# Editing a nanobody against a bacterial PadR family transcriptional regulator

Target, a PadR family transcriptional regulator: MRQKLPMRFRILHFFTEVEEASVYEVLKGLKKEYGSEKFFKKDLMIEDLLSMKENGLIDSKRLELVNDELNVYYSINEDGKNLLKKYLPKAWKS

Starting nanobody (both chains numbered sequentially): QVQLVESGGGMVQPGGSLRLSCAASGFTFSNYIMSWVRRAPGKGPEWVSTILDNGNSGSYADSVKGRFTISRDNAKNTLYLQMNSLKPEDTALYYCARWAVRSLRRTFDHWGQGTQVTVSS

Here is the predicted structure of the unmutated complex.
Amino acid sequence: MRQKLPMRFRILHFFTEVEEASVYEVLKGLKKEYGSEKFFKKDLMIEDLLSMKENGLIDSKRLELVNDELNVYYSINEDGKNLLKKYLPKAWKS
Amino acid sequence: QVQLVESGGGMVQPGGSLRLSCAASGFTFSNYIMSWVRRAPGKGPEWVSTILDNGNSGSYADSVKGRFTISRDNAKNTLYLQMNSLKPEDTALYYCARWAVRSLRRTFDHWGQGTQVTVSS
């Protein structure tokens, strides 16, 4: 059983498990692991994804407009992968 | 102070083309998702197109898909709309609009005064 990552680090790691994701895919994918946590909320997740993009760890890949809602899909880039390679515990690397 | 200044409108016949420009200043243009919105006479605002902050992907209203192309040049802080195969129903005041950063909803926090496009025979 793998040790639970800090949520922001697990969010970045989640992007290695998918080609692209919006805030909704991240929320759905991590609900089992973090759904009871105080900061597991859509508006805070949007801020986290924007921060990761601004820090150059994920890139905007595509967008769609659904029911007047903008969905931006992100993908992890090489800098994001390198950060995970450097700091990810061994239990998570395989 | 955020400023968005649209230009390139004019009068054209049906089937004609126009290219709209929007000069942005007072903010880091490359950090913002941008849209074109239009307002026809006697009607409310209609969303036309949206482009990602890096310019890699755009989305379009069904009424303009295949005829209009949104693009941006982040080095020049300029947003563009290439309009081809223009129809009388495209007649409107066209606005450049900036998406609010923290909202997934279609929410614009700034727009310009618009540029008029008139399509008539």

Every structure and binding effect described here was predicted by computation, not measured.

## Gly58→Ala

The first edit added a methyl group to the binder's Gly58, in CDR2, which had no steady target contact. With Gly58→Ala, the binder was predicted to bind more strongly. Ala58 only grazed target Leu63, but neighbouring binder Ser57 gained a hydrogen bond to that residue's backbone. Alanine may have steadied the segment by restricting its flexibility. The edit was kept.

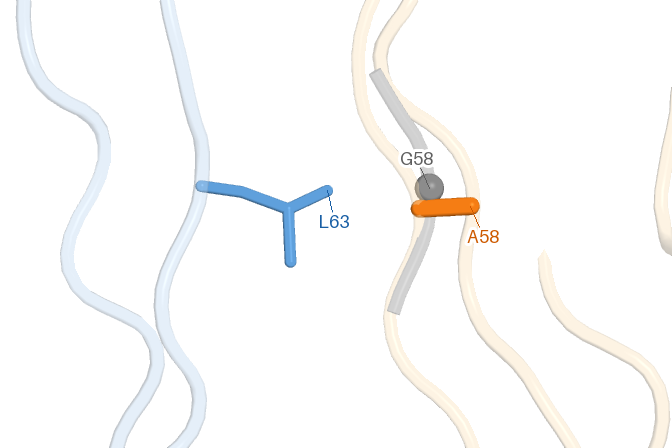
Gly58→Ala beside target Leu63, with the old residue gray, the new one orange and target residues blue. In every panel, a dashed line is a polar contact in that particular model; the text follows the consensus of the predictions, so the two can differ.

## Ile51→Tyr

Binder Ile51, in CDR2, lightly touched target Leu63. Predicted binding after Ile51→Tyr was far weaker than for the best design so far. No reliable pose emerged, so contacts could not explain the loss, although the larger ring may have disturbed the nanobody's own packing. Ile51 stayed.

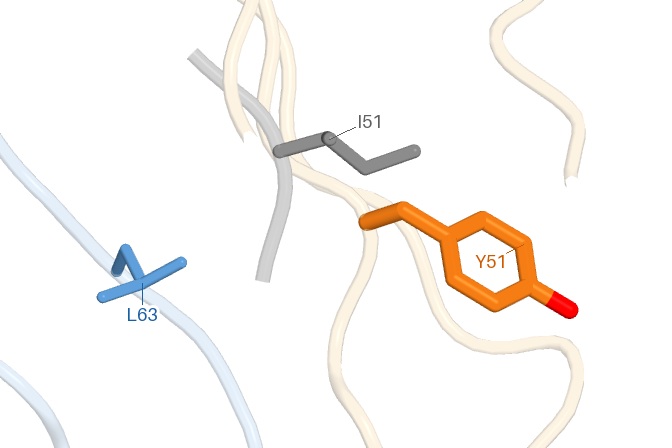
Ile51→Tyr near target Leu63.

## Leu52→Phe

Binder Leu52 nestled against target Ser60, Arg62, Leu63 and Val72, all in strands. Leu52→Phe was likely a large setback and was dropped. The variant could not be placed confidently; a rigid ring may have fitted this surface less well than branched leucine.

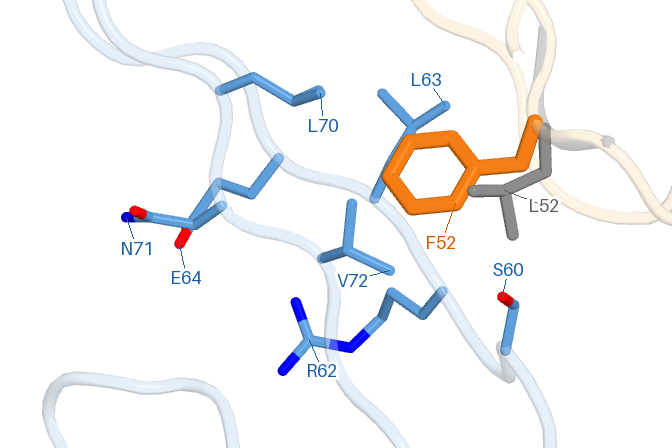
Leu52→Phe laid onto the earlier pose, near target Ser60, Arg62, Leu63 and Val72.

## Asn54→Tyr/Leu104→Glu

Binder Asn54 hydrogen-bonded to the backbone of target Ser60. Leu104, in CDR3, rested against target Tyr24 and Ile46 and paired backbones with Leu70. Swapping in Asn54→Tyr/Leu104→Glu gave a far weaker predicted binder, with no dependable pose. Burying a charge in leucine's place could be costly, but the edits were not separated. Neither was kept.

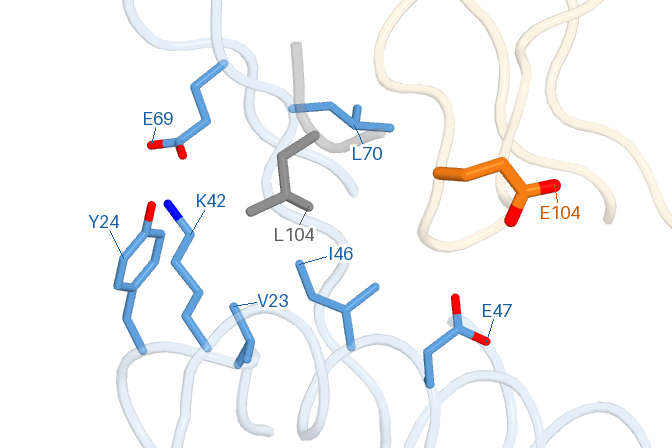
Leu104→Glu laid onto the earlier pose, near target Tyr24, Ile46 and Leu70.

## Arg106→Leu

Binder Arg106, in CDR3, hydrogen-bonded to the backbones of target Asn67 and Asp68. The model said Arg106→Leu left binding about the same. Leucine retained the backbone pairing with Asp68 and leaned on target Leu65, perhaps trading a polar contact for a comparable nonpolar one. Arg106 stayed.

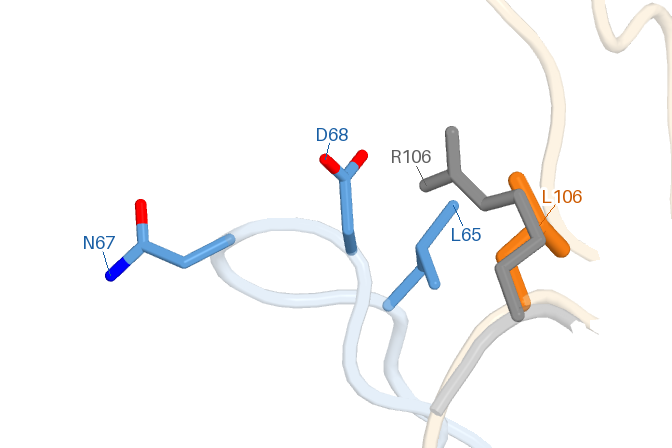
Arg106→Leu with target Leu65, Asn67 and Asp68.

## Asn31→Asp/Asn54→Ser

Binder Asn31, in CDR1, brushed target Lys53, while binder Asn54 bonded to the backbone of target Ser60. Edited by Asn31→Asp/Asn54→Ser, the binder was expected to bind less strongly. Asp31 made no steady contact, Ser54 only skimmed Ser60, and binder Leu52 lost its packing against target Val72. Serine may have been too short for the hydrogen bond, though either edit could be responsible. Both were discarded.

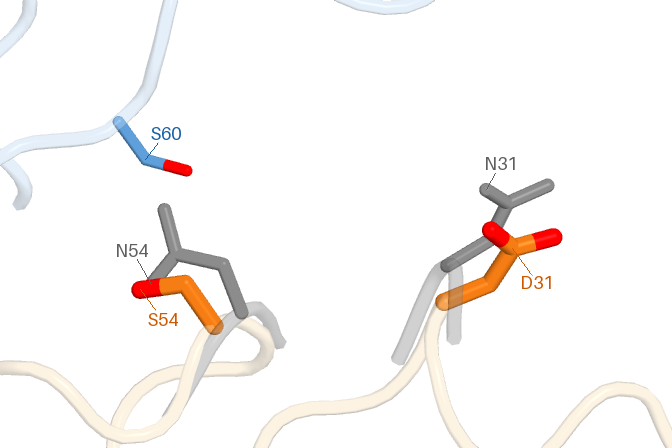
Asn31→Asp/Asn54→Ser with target Ser60.

## Val101→Gln

Binder Val101, in CDR3, just reached target Leu50. Computed binding after Val101→Gln was stronger. Glutamine lightly touched the target's helical Ile46, Leu50 and Glu54. Elsewhere, binder Asn31 and Asp53 gained contacts with target Lys53, and binder Thr50 with target Leu63. The longer side chain may have helped the whole interface settle, and it was carried forward.

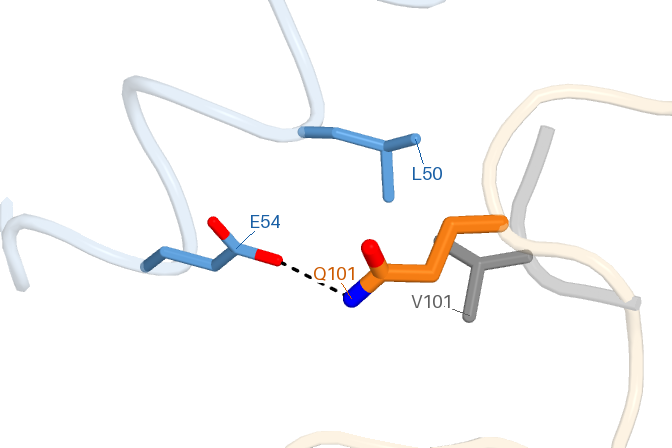
Val101→Gln facing target Leu50 and Glu54.

## Trp99→Ile/Gln101→Met

In CDR3, Trp99 lay against target Leu70, while Gln101 skimmed the target helix. Trp99→Ile/Gln101→Met was likely an improvement. Met101 packed against target Leu50, although Ile99 only grazed Leu70 and binder Leu104 and Arg106 lost packing with target Glu69 and Asp68, respectively. Methionine suits a leucine neighbour, and removing tryptophan may have given the loop room, but neither could be credited alone. Both were kept.

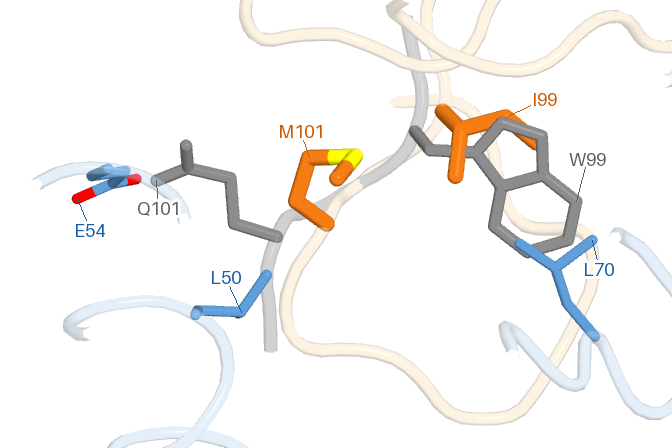
Trp99→Ile/Gln101→Met with target Leu50, Glu54 and Leu70.

## Leu52→Gln

Binder Leu52 now contacted target Ser60 through Leu63, plus Val72. With Leu52→Gln swapped in, the nanobody ended up a far weaker predicted binder, without a trustworthy pose. A polar amide was probably a poor substitute beside the target's leucine and valine. Leu52 remained.

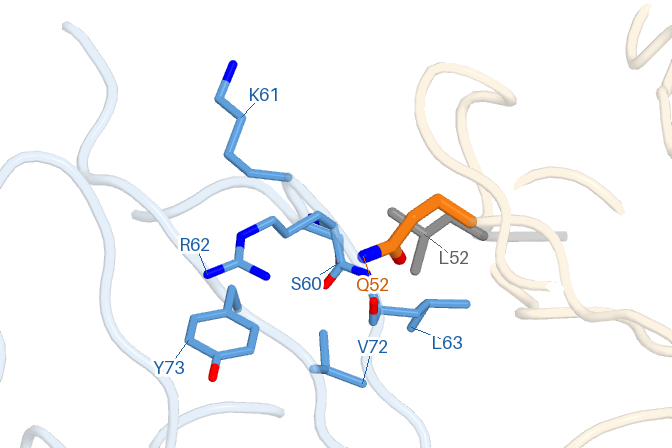
Leu52→Gln near target Ser60, Lys61, Arg62, Leu63 and Val72.

## Leu52→Asn/Arg105→His

This variant changed the same closely packed leucine along with CDR3's Arg105, which brushed target Asp68, Glu69 and Leu70. The model said Leu52→Asn/Arg105→His greatly weakened the interface. His105 kept those light contacts, but Asn52 packed only against target Leu63, and new contacts from binder Ile33 and Asn56 did not compensate. Given the single edits at position 52, losing leucine was the likelier cause. Neither edit was kept.

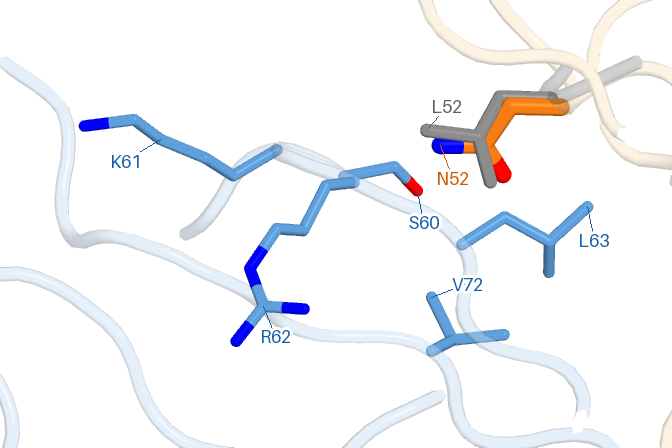
Leu52→Asn near target Ser60 through Leu63 and Val72.

## Ile33→Phe

Binder Ile33, in CDR1, by now scarcely reached target Leu70 and Val72. With Ile33→Phe, the binder was predicted to bind more strongly. The ring packed against target Leu50, Lys53, Ser60 and Val72, apparently filling space between helix and strands. Binder Thr50, Asn54 and Ser59 gained contacts, while CDR3 gave up some, including Arg106's backbone pairing with target Asp68. Phe33 joined the best design so far.

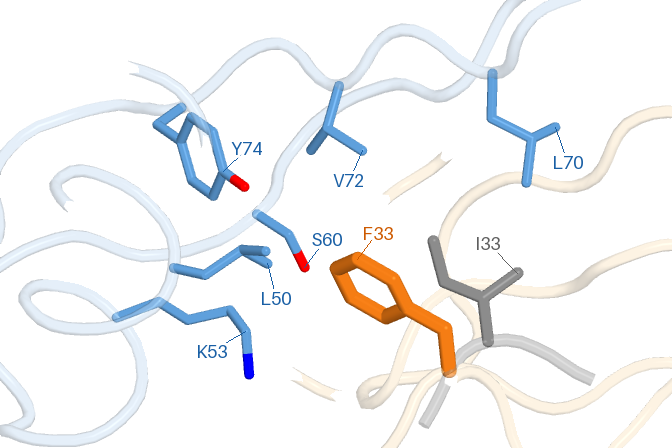
Ile33→Phe among target Leu50, Lys53, Ser60 and Val72.

## Phe33→Met/Asp53→Glu

Binder Phe33 spanned helix and strands, while CDR2's Asp53 packed and formed a salt bridge with target Lys53 and hydrogen-bonded to Ser60. Modelled binding after Phe33→Met/Asp53→Glu was weaker. Glu53 preserved the polar links but not the packing, Met33 made only glancing contacts, and binder Asn31 and Asn54 lost hydrogen bonds. Looser packing at either position could explain the result. Both edits were dropped.

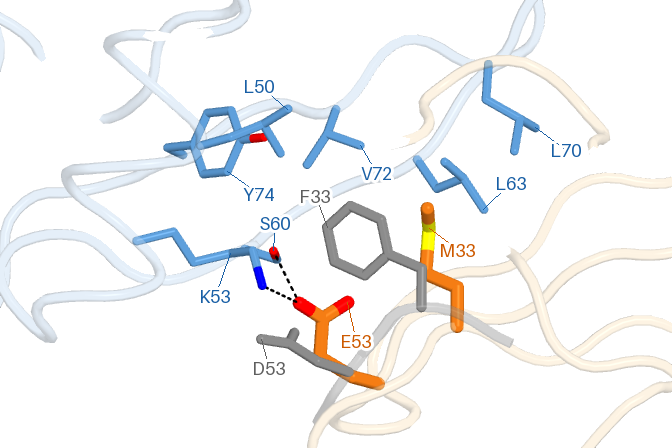
Phe33→Met/Asp53→Glu near target Leu50, Lys53, Ser60 and Val72.

## Met101→Gln

Binder Met101 now rested against target Glu54. Met101→Gln was likely a wash. Glutamine lightly touched target Leu50 and Glu54, and binder Leu104 lost its packing with Leu50. Either long, flexible side chain seemed adequate, hinting that Ile99 mattered in the earlier pair, although Phe33 had since changed the setting. Met101 stayed.

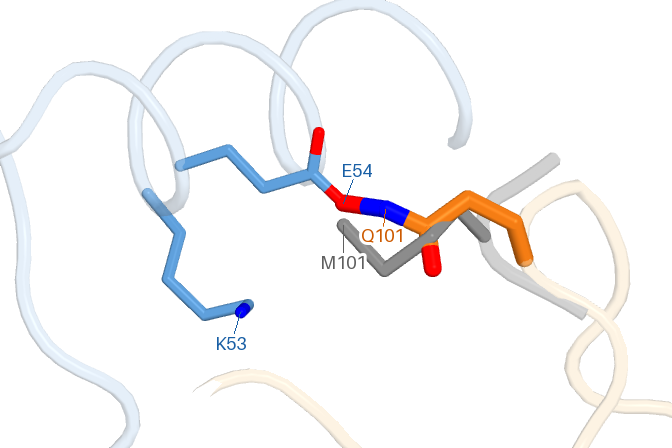
Met101→Gln beside target Lys53 and Glu54.

## Asn31→Ser

Binder Asn31 hydrogen-bonded through its backbone to target Lys53. Swapping in Asn31→Ser left predicted binding much like that of the best design so far. Serine made the same bond, presumably because it did not depend on the side chain. Asn31 was retained.

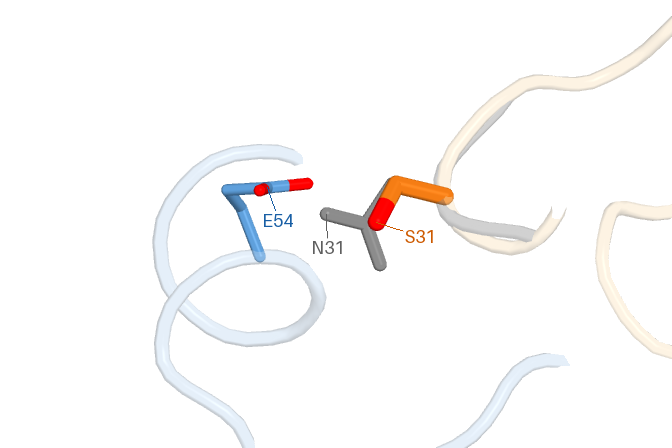
Asn31→Ser near target Glu54.

## Asn54→Tyr/Arg106→Tyr

Binder Asn54 hydrogen-bonded to target Ser60, while binder Arg106 lay against target Asp68 and Leu70, holding Asp68 by a salt bridge and a hydrogen bond. According to the model, Asn54→Tyr/Arg106→Tyr weakened the interface greatly. Tyr54 had no steady contact, and Tyr106 offered only packing against target Leu65 and Leu70. Losing polar links at both sites probably outweighed new hydrogen bonds from binder Asn56. Neither edit was kept.

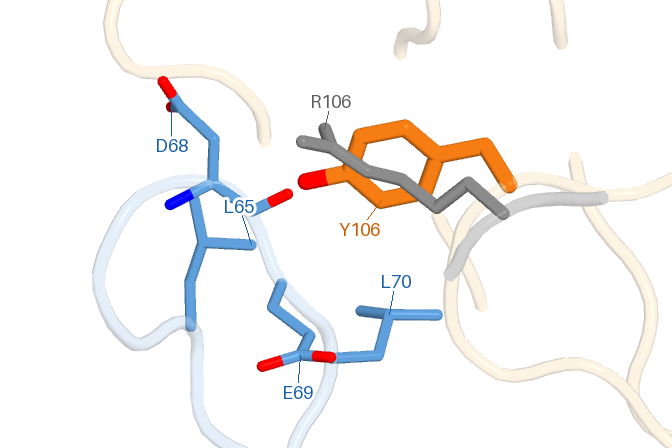
Arg106→Tyr with target Leu65, Asp68, Glu69 and Leu70.

## Asp53→Glu/Ser103→Tyr

Binder Asp53 engaged target Lys53 and Ser60, and CDR3's Ser103 grazed target Leu50. Edited by Asp53→Glu/Ser103→Tyr, the binder was expected to bind less strongly. Tyr103 merely brushed target Glu47. Glu53 kept its polar links, but binder Phe33 lost packing with target Leu50 and Lys53, and binder Asn31 lost its hydrogen bond. Either larger residue might have nudged CDR1 away from the helix. Both were discarded.

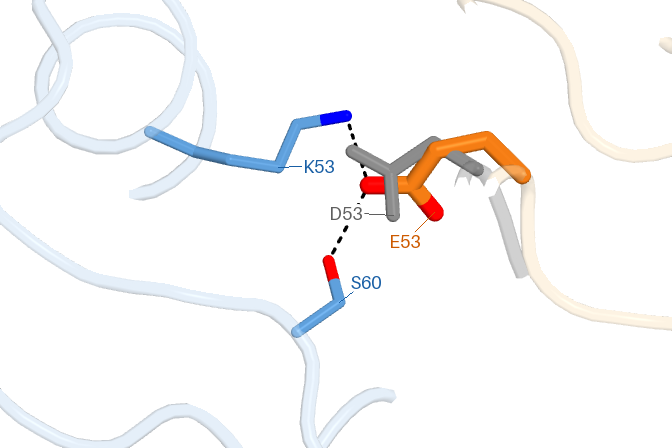
Asp53→Glu with target Lys53 and Ser60.

## Asp53→Arg/Arg106→Lys

Binder Asp53 and Arg106 formed salt bridges with target Lys53 and Asp68, respectively. Predicted binding after Asp53→Arg/Arg106→Lys was far weaker, and no reliable pose emerged. Placing a positive charge opposite the target's lysine seemed the likelier cause, since Lys106 preserved its position's charge, but neither edit was tested alone. The pair was dropped.

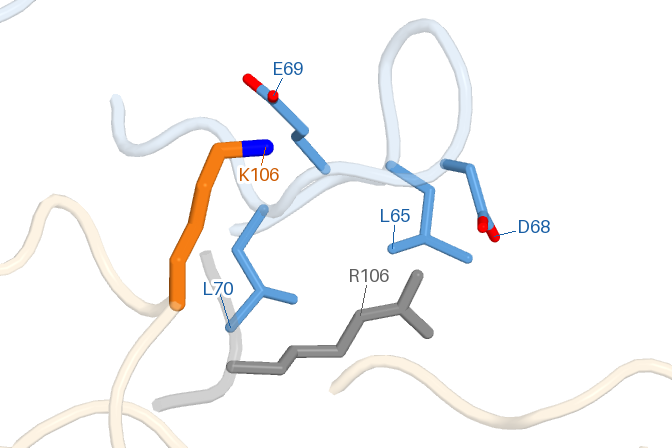
Arg106→Lys laid onto the earlier pose, near target Leu65, Asp68, Glu69 and Leu70.

## Phe33→Ile/Asp53→Glu

Binder Phe33 and Asp53 both contacted target Lys53 and Ser60, with the ring also reaching Leu50 and Val72. Phe33→Ile/Asp53→Glu was likely a large setback and was not kept. Ile33 only grazed Val72, Glu53 again held its polar links without packing, and binder Asn31, Asn54 and Ser59 lost contacts. Removing the ring probably undid its earlier benefit, and glutamate may have added to the loss.

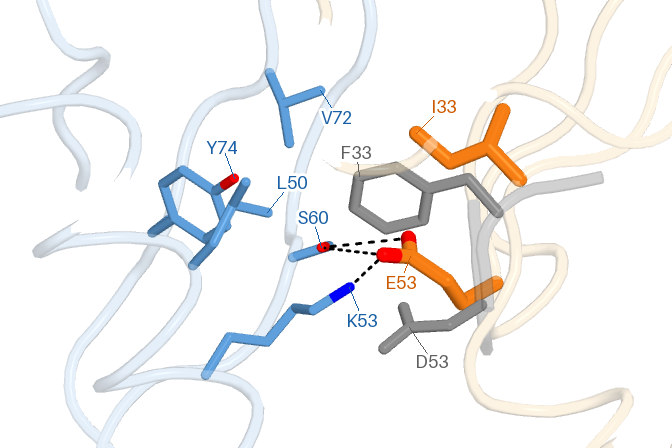
Phe33→Ile/Asp53→Glu near target Leu50, Lys53, Ser60 and Val72.

## Arg102→Ser

Binder Arg102, in CDR3, formed a salt bridge with target Glu47. With Arg102→Ser swapped in, predicted binding ended up about the same. Serine only skimmed target Glu47 and Leu50, suggesting that the bridge contributed little, as is common when water competes for the charges. Arg102 stayed.

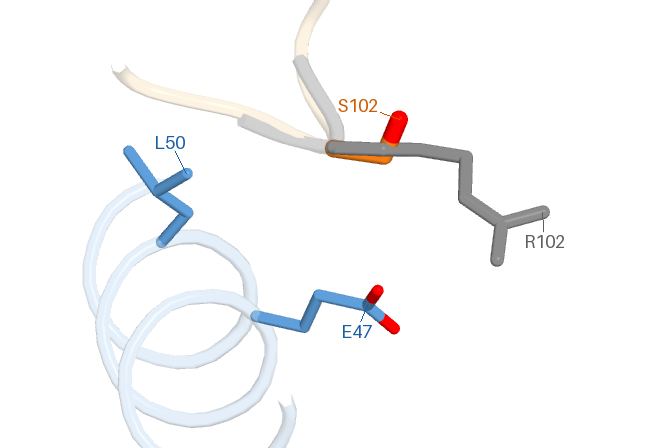
Arg102→Ser beside target Glu47 and Leu50.

## The design with Ile33→Phe/Gly58→Ala/Trp99→Ile/Val101→Met

The best design overall carried these edits and was predicted to bind far better than the start, with moderate confidence in its modelled interface.

Final sequence: QVQLVESGGGMVQPGGSLRLSCAASGFTFSNYFMSWVRRAPGKGPEWVSTILDNGNSASYADSVKGRFTISRDNAKNTLYLQMNSLKPEDTALYYCARIAMRSLRRTFDHWGQGTQVTVSS

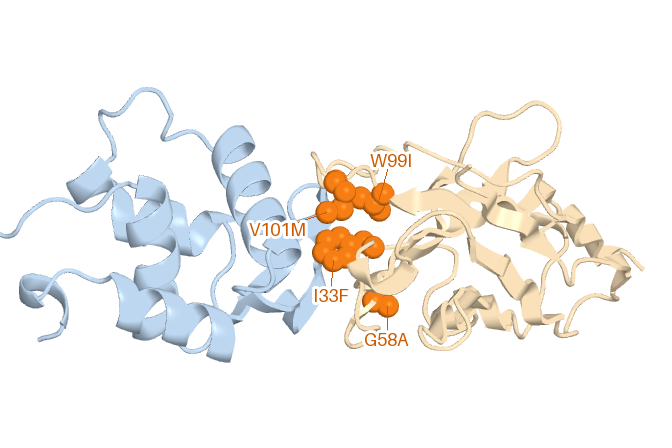
The final complex, with the target pale blue, the binder pale orange and side chains that differ from the start as orange spheres.

## What this target wants from a binder

The predictions favored closely fitted nonpolar side chains: an aromatic ring at binder position 33, between the target's helix and strands, and leucine at 52 against the strands. Beside them, they favored short polar residues, with binder Asp53 meeting target Lys53 and binder Asn54 meeting target Ser60, although these positions were only edited in pairs with others. Alanine was preferred to glycine at binder position 58.

In CDR3, the favored design combined Ile99 with a long, flexible residue at 101, while Leu104 supplied nonpolar packing and backbone pairing with target Leu70. Binder positions 31, 102 and 106 each tolerated the single edit tried there.

The predictions argued against tyrosine at binder position 51 and aromatic or polar replacements at 52. With less certainty, because the evidence came from paired edits, they also disfavored lengthening Asp53 or reversing its charge, replacing Asn54, and putting a negative charge at 104.